The target is a tetratricopeptide repeat protein from Geminicoccus harenae.

Target sequence: MAAFQAALLERSHERVPLDWATTQSNLGNVLAALGEREGNTIRLEEAVAAYRNALLEYSRERVPLLDWAATQNNLGIVLHVLGERRSDRKMLEQALVCVSNARAVYVNEARQIHRAPQLDARIAAIEGSLRNLYATP

Starting nanobody binder, numbered sequentially along the chain: QVQLVESGGGLVQPGRSLRLSCAASGYDIIFAYLAWYRQAPGKQRELVASIISGGNTNYADSVKGRFTISRDNGKNTVYLQMNSLKPEDTAVYYCNVGDSVYWGQGTQVTVSS

The predicted pose of the binder on its target:
């Protein structure tokens, strides 16, 4: 993990803002995997922060569509997990928008139609989580 | 909750301009895929323009060079500037976040002499 992160950071020096944002998104992926494996919501929160750092930098520059979409999808997945564990409607609503943002880019803009079933399944799962939360006293 | 409210539609003569606005609440549009769609009577809803963070934009061929999508993050509002309007631009125009998740109620644009 640390050696992989260090190598990515060294390659980022020549393309600082975009490569830094990509490194933040990759860090989010590592933290999300650790958080899931360990059952550790602190790691999941750190993953959310890393993904949001990447997205904030992407908002300042033109970025590759697929990098943006992947970051949105991965953030949405973590927010879904956290939102369910915390019964947090706002996190679940944010998760829904994130995965839907990713779907729009992957399918409509990048024409990667083969991604639609997985993205639609995630969207449906988040919608199910929201319905369950609404029904809970 | 995410809400979208379109405005700025109306009846105009061919060759004129309109500016549509879509005010969003409950979500920060800086992070969103934002789009304008339109639907003419008897036709399928079609993508007109889209924009993501960083200003990456896309346009339907039928509107390129005439329409411009933009956003004001401070007002949490997305715009569609429609120039050189033609009768075939007549439709209900819808604002969208996340490509089908949240839609406005639509604003009618009618281009007629």
């Amino acid at each position: 993990m640390a050696a992989f992160q260090a190598a990515l950071l060294e390659r980022s020096h020549e393309r600082v803002p975009l490569d830094w944002a990509t490194t933040q998104s990759n860090l989010g992926n590592v933290l999300a995997a650790l958080g899931e494996r360990e059952g550790n919501t602190i790691r999941l929160e750190e993953a959310v922060a890393a993904y949001r750092n990447a997205l904030l930098e992407y908002s300042r520059e033109r970025v590759p569509l697929l990098d943006w979409a992947a970051t949105q999808n991965n953030l949405g997945i973590v927010l879904h997990v956290l939102g369910e564990r915390r019964s947090d409607r706002k996190m679940l609503e944010q998760a829904l928008v994130c995965v839907s943002n990713a779907r729009a880019v992957y399918v409509n803009e990048a024409r990667q139609i083969h991604r639609a079933p997985q993205l639609d399944a995630r969207i449906a799962a988040i919608e199910g989580s929201l319905r369950n939360l609404y029904a809970t006293p | 909750q995410v809400q979208l409210v379109e405005s700025g539609g109306g009846l105009v003569q061919p060759g004129r301009s309109l500016r549509l606005s879509c005010a969003a609440s409950g979500y920060d549009i800086i992070f969103a895929y934002l789009a304008w769609y339109r639907q003419a009577p008897g036709k399928q809803r079609e993508l007109v323009a889209s924009i993501i963070s960083g200003g990456n934009t896309n346009y339907a061929d039928s509107v390129k060079g005439r329409f411009t999508i933009s956003r004001d993050n401070g007002k949490n509002t997305v715009y569609l500037q429609m120039n050189s309007l033609k009768p075939e631009d007549t439709a209900v125009y819808y604002c969208n976040v996340g490509d089908s998740v949240y839609w406005g109620q639509g604003t009618q644009v009618t281009v007629s002499s």

Nothing here is measured in a lab; every structure and outcome is a computed prediction.

How does Y27F affect the starting binder, whose Tyr27 in CDR1 rests on target Val97 and hydrogen-bonds to Asn101?

Prediction: It probably outperforms the start and becomes the incumbent, the best design so far. Phe27 keeps the Val97 contact without the hydrogen bond, suggesting that the nonpolar ring is what matters. Binder Val2 also gains contacts with target Glu93 and Val97.

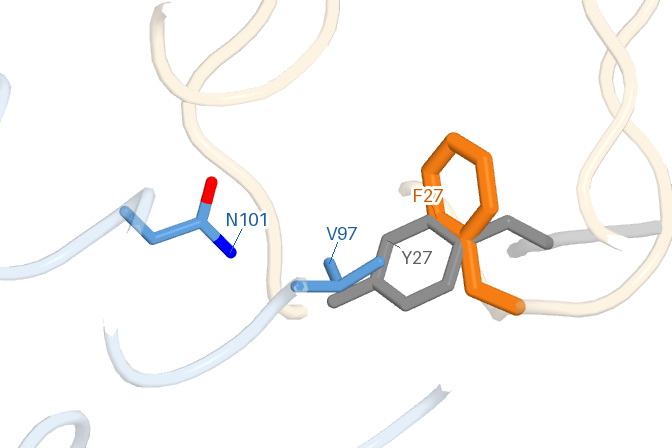
Y27F beside target Val97 and Asn101, with the old side chain gray, the new one orange and target residues blue. In every panel, a dashed line is a polar contact in that particular model; some don't hold up in repeat predictions, and the text doesn't count them.

Which direction does binding move with N58S in CDR2, where Asn58 hydrogen-bonds to target Glu109?

Prediction: Upward, and the mutation joins the incumbent. Ser58 only grazes Glu109 in this model, so the contacts do not explain the gain.

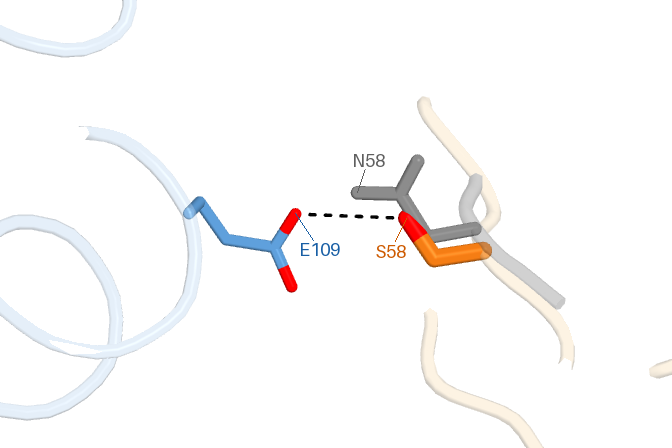
N58S beside target Glu109.

Does F31A help or harm, given that Phe31 in CDR1 lies against target Leu55 and Leu56 and bonds to Gln72 through its backbone?

Prediction: It harms binding and is dropped. Ala31 keeps Leu55 and the backbone bond but loses Leu56. A methyl group is probably too small to cover this hydrophobic patch.

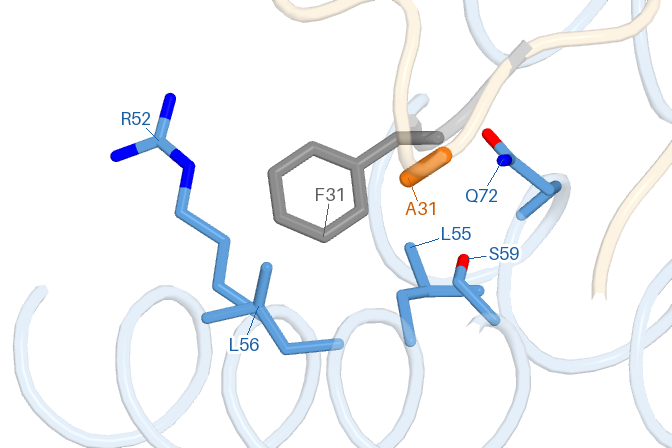
F31A with target Leu55, Leu56 and Gln72.

Is Y33V expected to enhance or reduce affinity? Tyr33 in CDR1 contacts target Asn101, Ala104, Val105 and Glu109, hydrogen-bonding to Glu109 and, through its backbone, to Asn101.

Prediction: It is expected to reduce affinity sharply. Val33 touches Trp68 and retains the backbone bond, but apparently lacks the reach and the hydroxyl to replace tyrosine's other contacts.

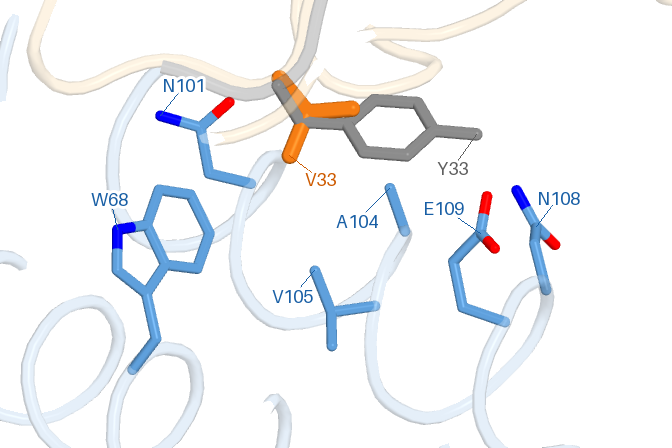
Y33V with target Trp68, Asn101, Val105 and Glu109.

How does I52F compare with the incumbent, whose Ile52 in CDR2 only brushes target Leu65 and Val105?

Prediction: It probably outperforms the incumbent and takes its place. Phe52 settles against Leu65, Trp68 and Val105, likely filling a hydrophobic space that isoleucine leaves partly empty. Binder Tyr33, Gly54 and Gly55 also gain hydrogen bonds to target Asn108, Tyr58 and Arg62, respectively.

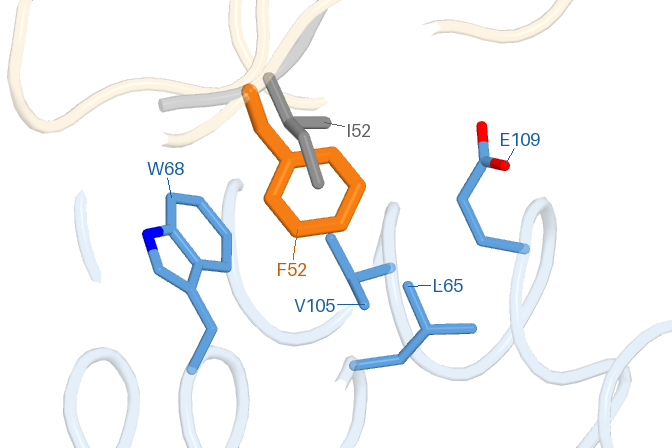
I52F with target Leu65, Trp68 and Val105.

Which way does binding move with Y33S, now that Tyr33 also touches target Trp68 and bonds to both Asn108 and Glu109?

Prediction: Steeply downward, with no reliable model of the complex. Serine offers a hydroxyl, but presumably needs the ring to carry it that far and to cover the nonpolar surface in between.

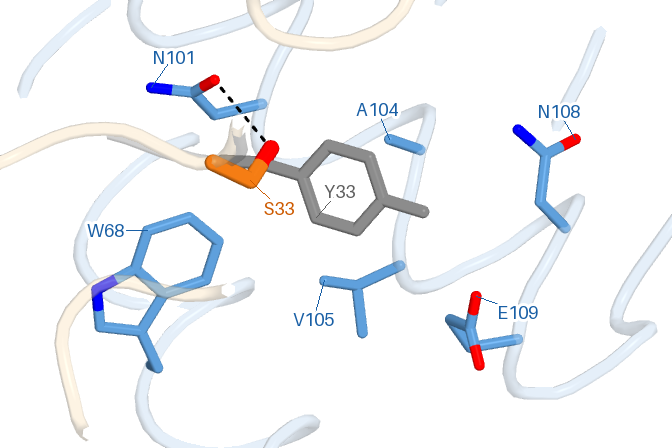
Y33S with target Trp68, Asn108 and Glu109.

Does G54A help or harm in CDR2, where Gly54 forms backbone-to-backbone hydrogen bonds with target Tyr58 and Glu61?

Prediction: Neither, really, so glycine stays. Ala54 bonds to the backbone of Ser59 instead and touches Arg60, while binder Ser53 picks up a bond to Glu61. The loop seems able to rearrange around a methyl group.

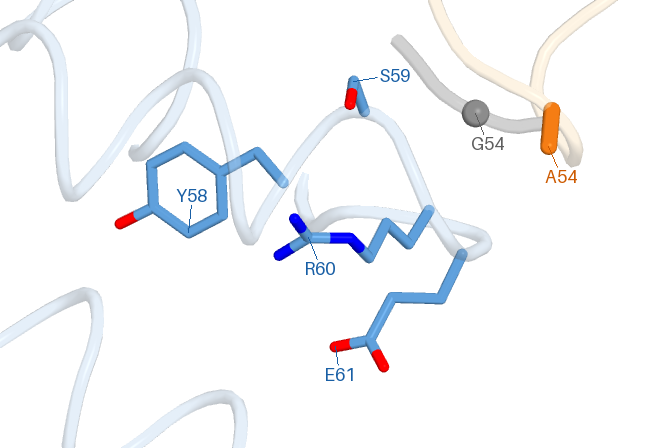
G54A beside target Tyr58, Ser59, Arg60 and Glu61.

Is G98N expected to enhance or reduce affinity, given that Gly98 in CDR3 lightly touches target Ser100, Asn101 and Ala104?

Prediction: A large reduction is expected, and the binder finds no convincing placement. Glycine may let the loop lie close to this target helix, where an asparagine side chain would crowd it.

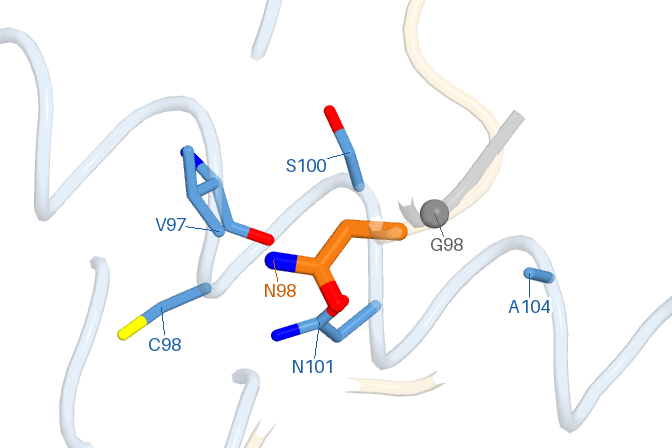
G98N overlaid on the incumbent's pose, near target Ser100, Asn101 and Ala104.

How does the binder fare with G54I, which puts a branched side chain on the residue bonded to the backbone of target Tyr58 and Glu61?

Prediction: It probably falls far short of the incumbent, and its position on the target becomes uncertain. A turn that accepts alanine may lack the room or flexibility for isoleucine.

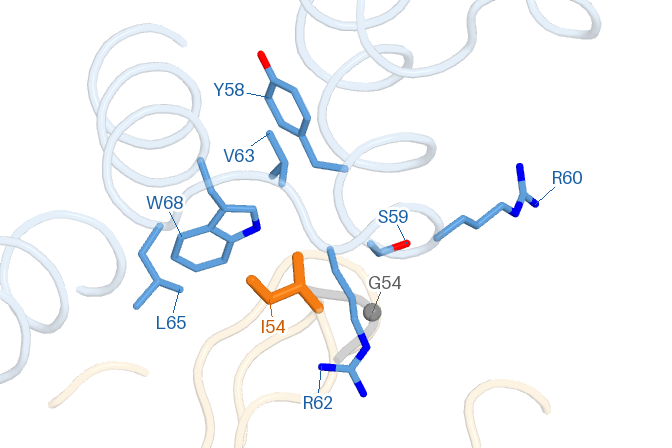
G54I near target Tyr58, Ser59, Arg60 and Arg62.

Which direction does binding move with V97T? The binder's Val97, in CDR3, makes only slight contact with the target's own Val97 and Asn101.

Prediction: Far downward. The binder shifts, leaving Thr97 just brushing target Asn108. Binder Phe31 loses target Leu55 and its bond to Asn101, and Tyr33 loses its bond to Asn108. Valine's sparse contacts hardly explain this; its nonpolar side chain may support the binder's loops.

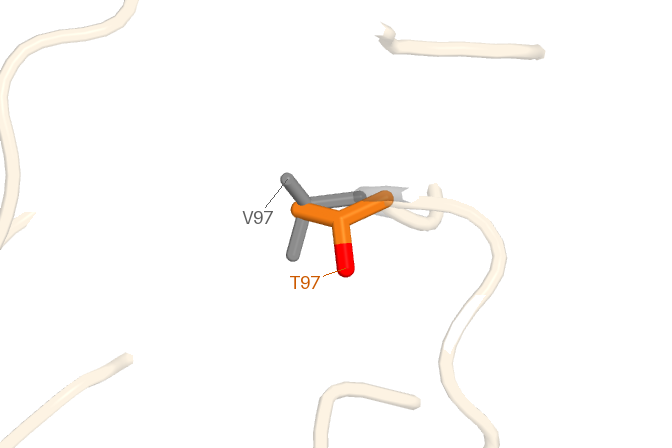
V97T with the two designs superimposed and no target residue near enough to draw.

Does G54D help or harm by adding a charge where Gly54 meets the backbone of target Tyr58 and Glu61?

Prediction: It harms binding badly, and no dependable pose emerges. As with isoleucine, size is a plausible cause, and repulsion from Glu61 could add to it.

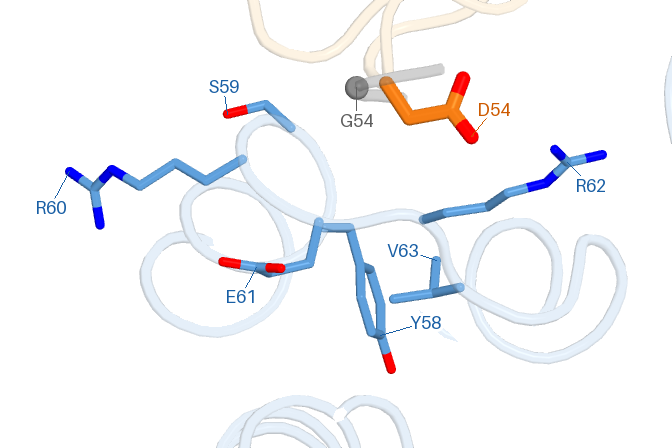
G54D near target Tyr58, Arg60, Glu61 and Arg62.

Is F52W expected to enhance or reduce affinity, with Phe52 nestled against target Leu65, Trp68 and Val105?

Prediction: It is expected to do neither, and Phe52 stays. Trp52 keeps Trp68 and Val105 while trading Leu65 for Glu109. Either aromatic ring appears to cover the patch adequately.

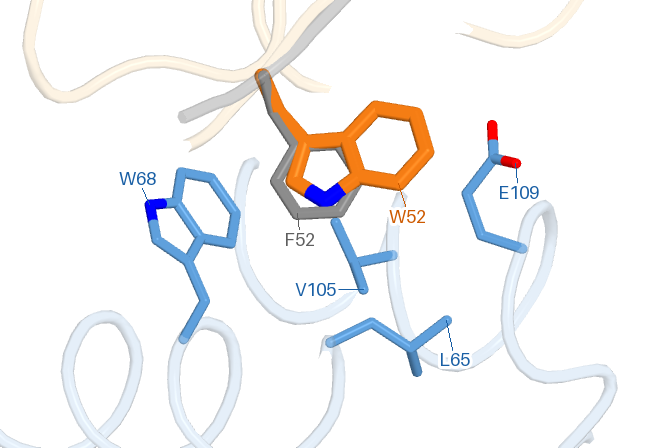
F52W with target Leu65, Trp68, Val105 and Glu109.

How does N56Q compare with the incumbent, whose Asn56 in CDR2 leans on target Arg62 and hydrogen-bonds to the backbone of Val63?

Prediction: It probably underperforms by a wide margin. Gln56 still touches Arg62 but loses the Val63 bond, likely because the extra carbon misplaces the amide. Although binder Ser53 gains target Trp68, Phe31 loses its bond to Asn101 and Tyr33 stops packing against Asn101 and Val105.

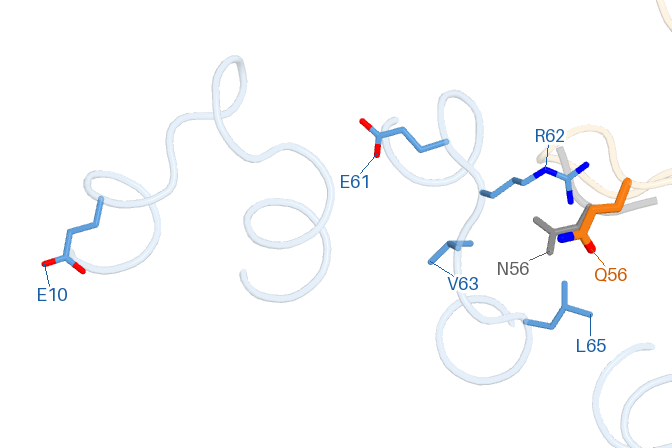
N56Q beside target Arg62 and Val63.

Which way does binding move with Y33N, which puts an amide in place of the tyrosine spanning target Trp68, Asn101, Ala104, Val105, Asn108 and Glu109?

Prediction: Sharply downward, without a trustworthy bound structure. Asparagine can hydrogen-bond, but like valine and serine it is probably too short and small to bridge this surface.

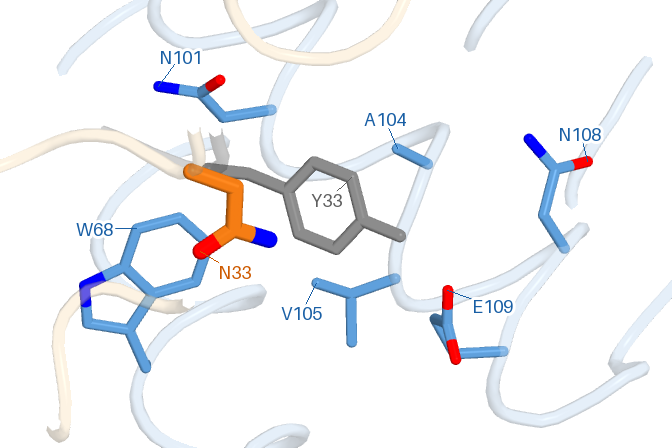
Y33N with target Trp68, Asn101, Asn108 and Glu109.

Does F52V help or harm when it removes the ring lying against target Leu65, Trp68 and Val105?

Prediction: It harms binding. Val52 reaches only Trp68, which binder Ser53 now touches too. The smaller side chain seems to leave the patch underfilled.

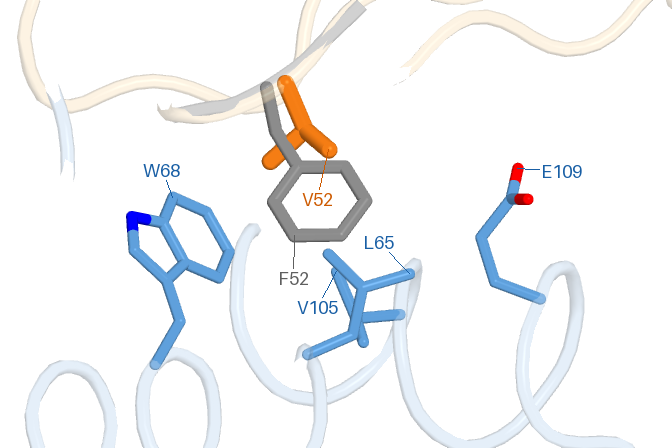
F52V with target Leu65, Trp68 and Val105.

Is F31H expected to enhance or reduce affinity? Phe31 covers target Leu55 and Leu56, with backbone bonds to Gln72 and Asn101.

Prediction: It is expected to reduce affinity greatly. The binder moves and His31 finds no lasting partner, while binder Gly55 and Asp99 lose their bonds to target Arg62 and Asn108. A polar ring probably suits the leucines even less than a small nonpolar alanine does.

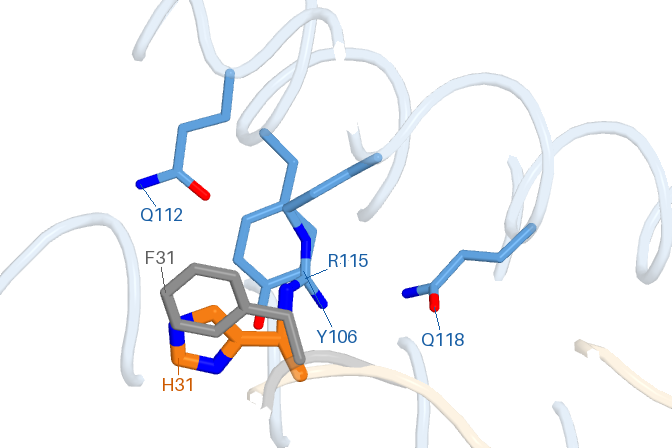
F31H with the two designs superimposed, near target Tyr106, Gln112, Arg115 and Gln118.

How does the binder fare with F52L, which swaps the ring touching target Leu65, Trp68 and Val105 for a branched aliphatic side chain?

Prediction: It probably does much worse than the incumbent. Leu52 retains Trp68 and Val105 but loses Leu65, and the three hydrogen bonds that arrived with Phe52 disappear. An aromatic ring may help seat the surrounding loops, though the contacts do not fully explain why leucine fares worse than valine.

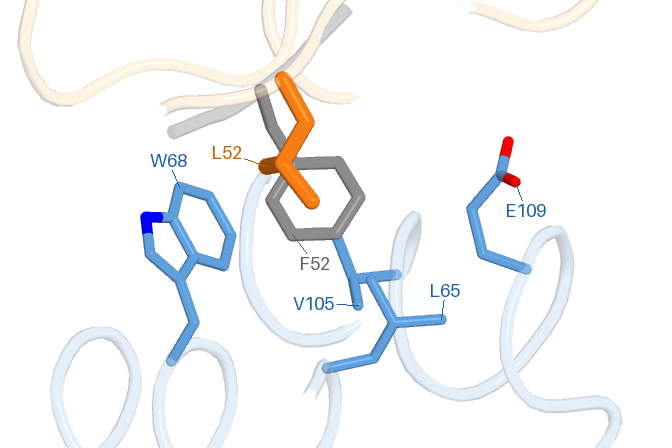
F52L with target Leu65, Trp68 and Val105.

The best design overall carries Y27F/I52F/N58S. It is predicted to bind far better than the start, with a confidently modelled interface.

Final sequence: QVQLVESGGGLVQPGRSLRLSCAASGFDIIFAYLAWYRQAPGKQRELVASIFSGGNTSYADSVKGRFTISRDNGKNTVYLQMNSLKPEDTAVYYCNVGDSVYWGQGTQVTVSS

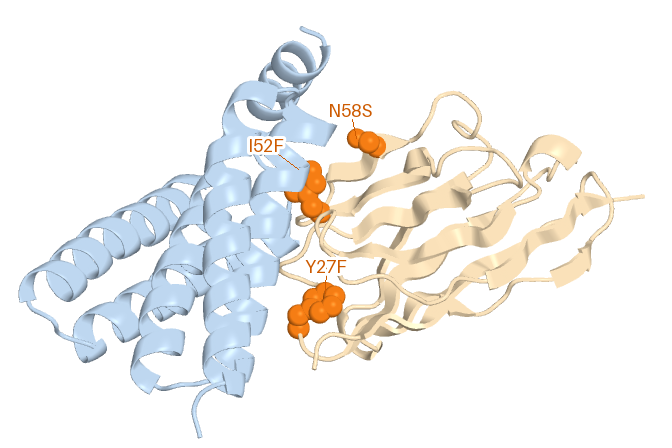
The final complex, with the target pale blue, the binder pale orange and the side chains that differ from the start as orange spheres.

What does this target want from a binder?

The predictions favor aromatic side chains on its hydrophobic patches: Phe27 on target Val97, Phe31 on Leu55 and Leu56, and Phe52, or equally tryptophan, against Trp68 and Val105. Binder Tyr33 appears central, covering nonpolar surface while bonding to target Asn108 and Glu109.

Around these rings, they favor compact residues: glycine or alanine at binder position 54, Gly98 beside the target helix, Asn56 for its bond to the backbone of target Val63, and Ser58, which bonds to target Glu109 in the final model. Binder Asp99 and Tyr102, both untested, add contacts with target Asn108 and with Leu96 and Val97, respectively.

In the binder, the predictions argue against shrinking the side chains at 31, 33 or 52, adding bulk at 54 or 98, lengthening Asn56, and putting a polar residue in place of Phe31 or Val97.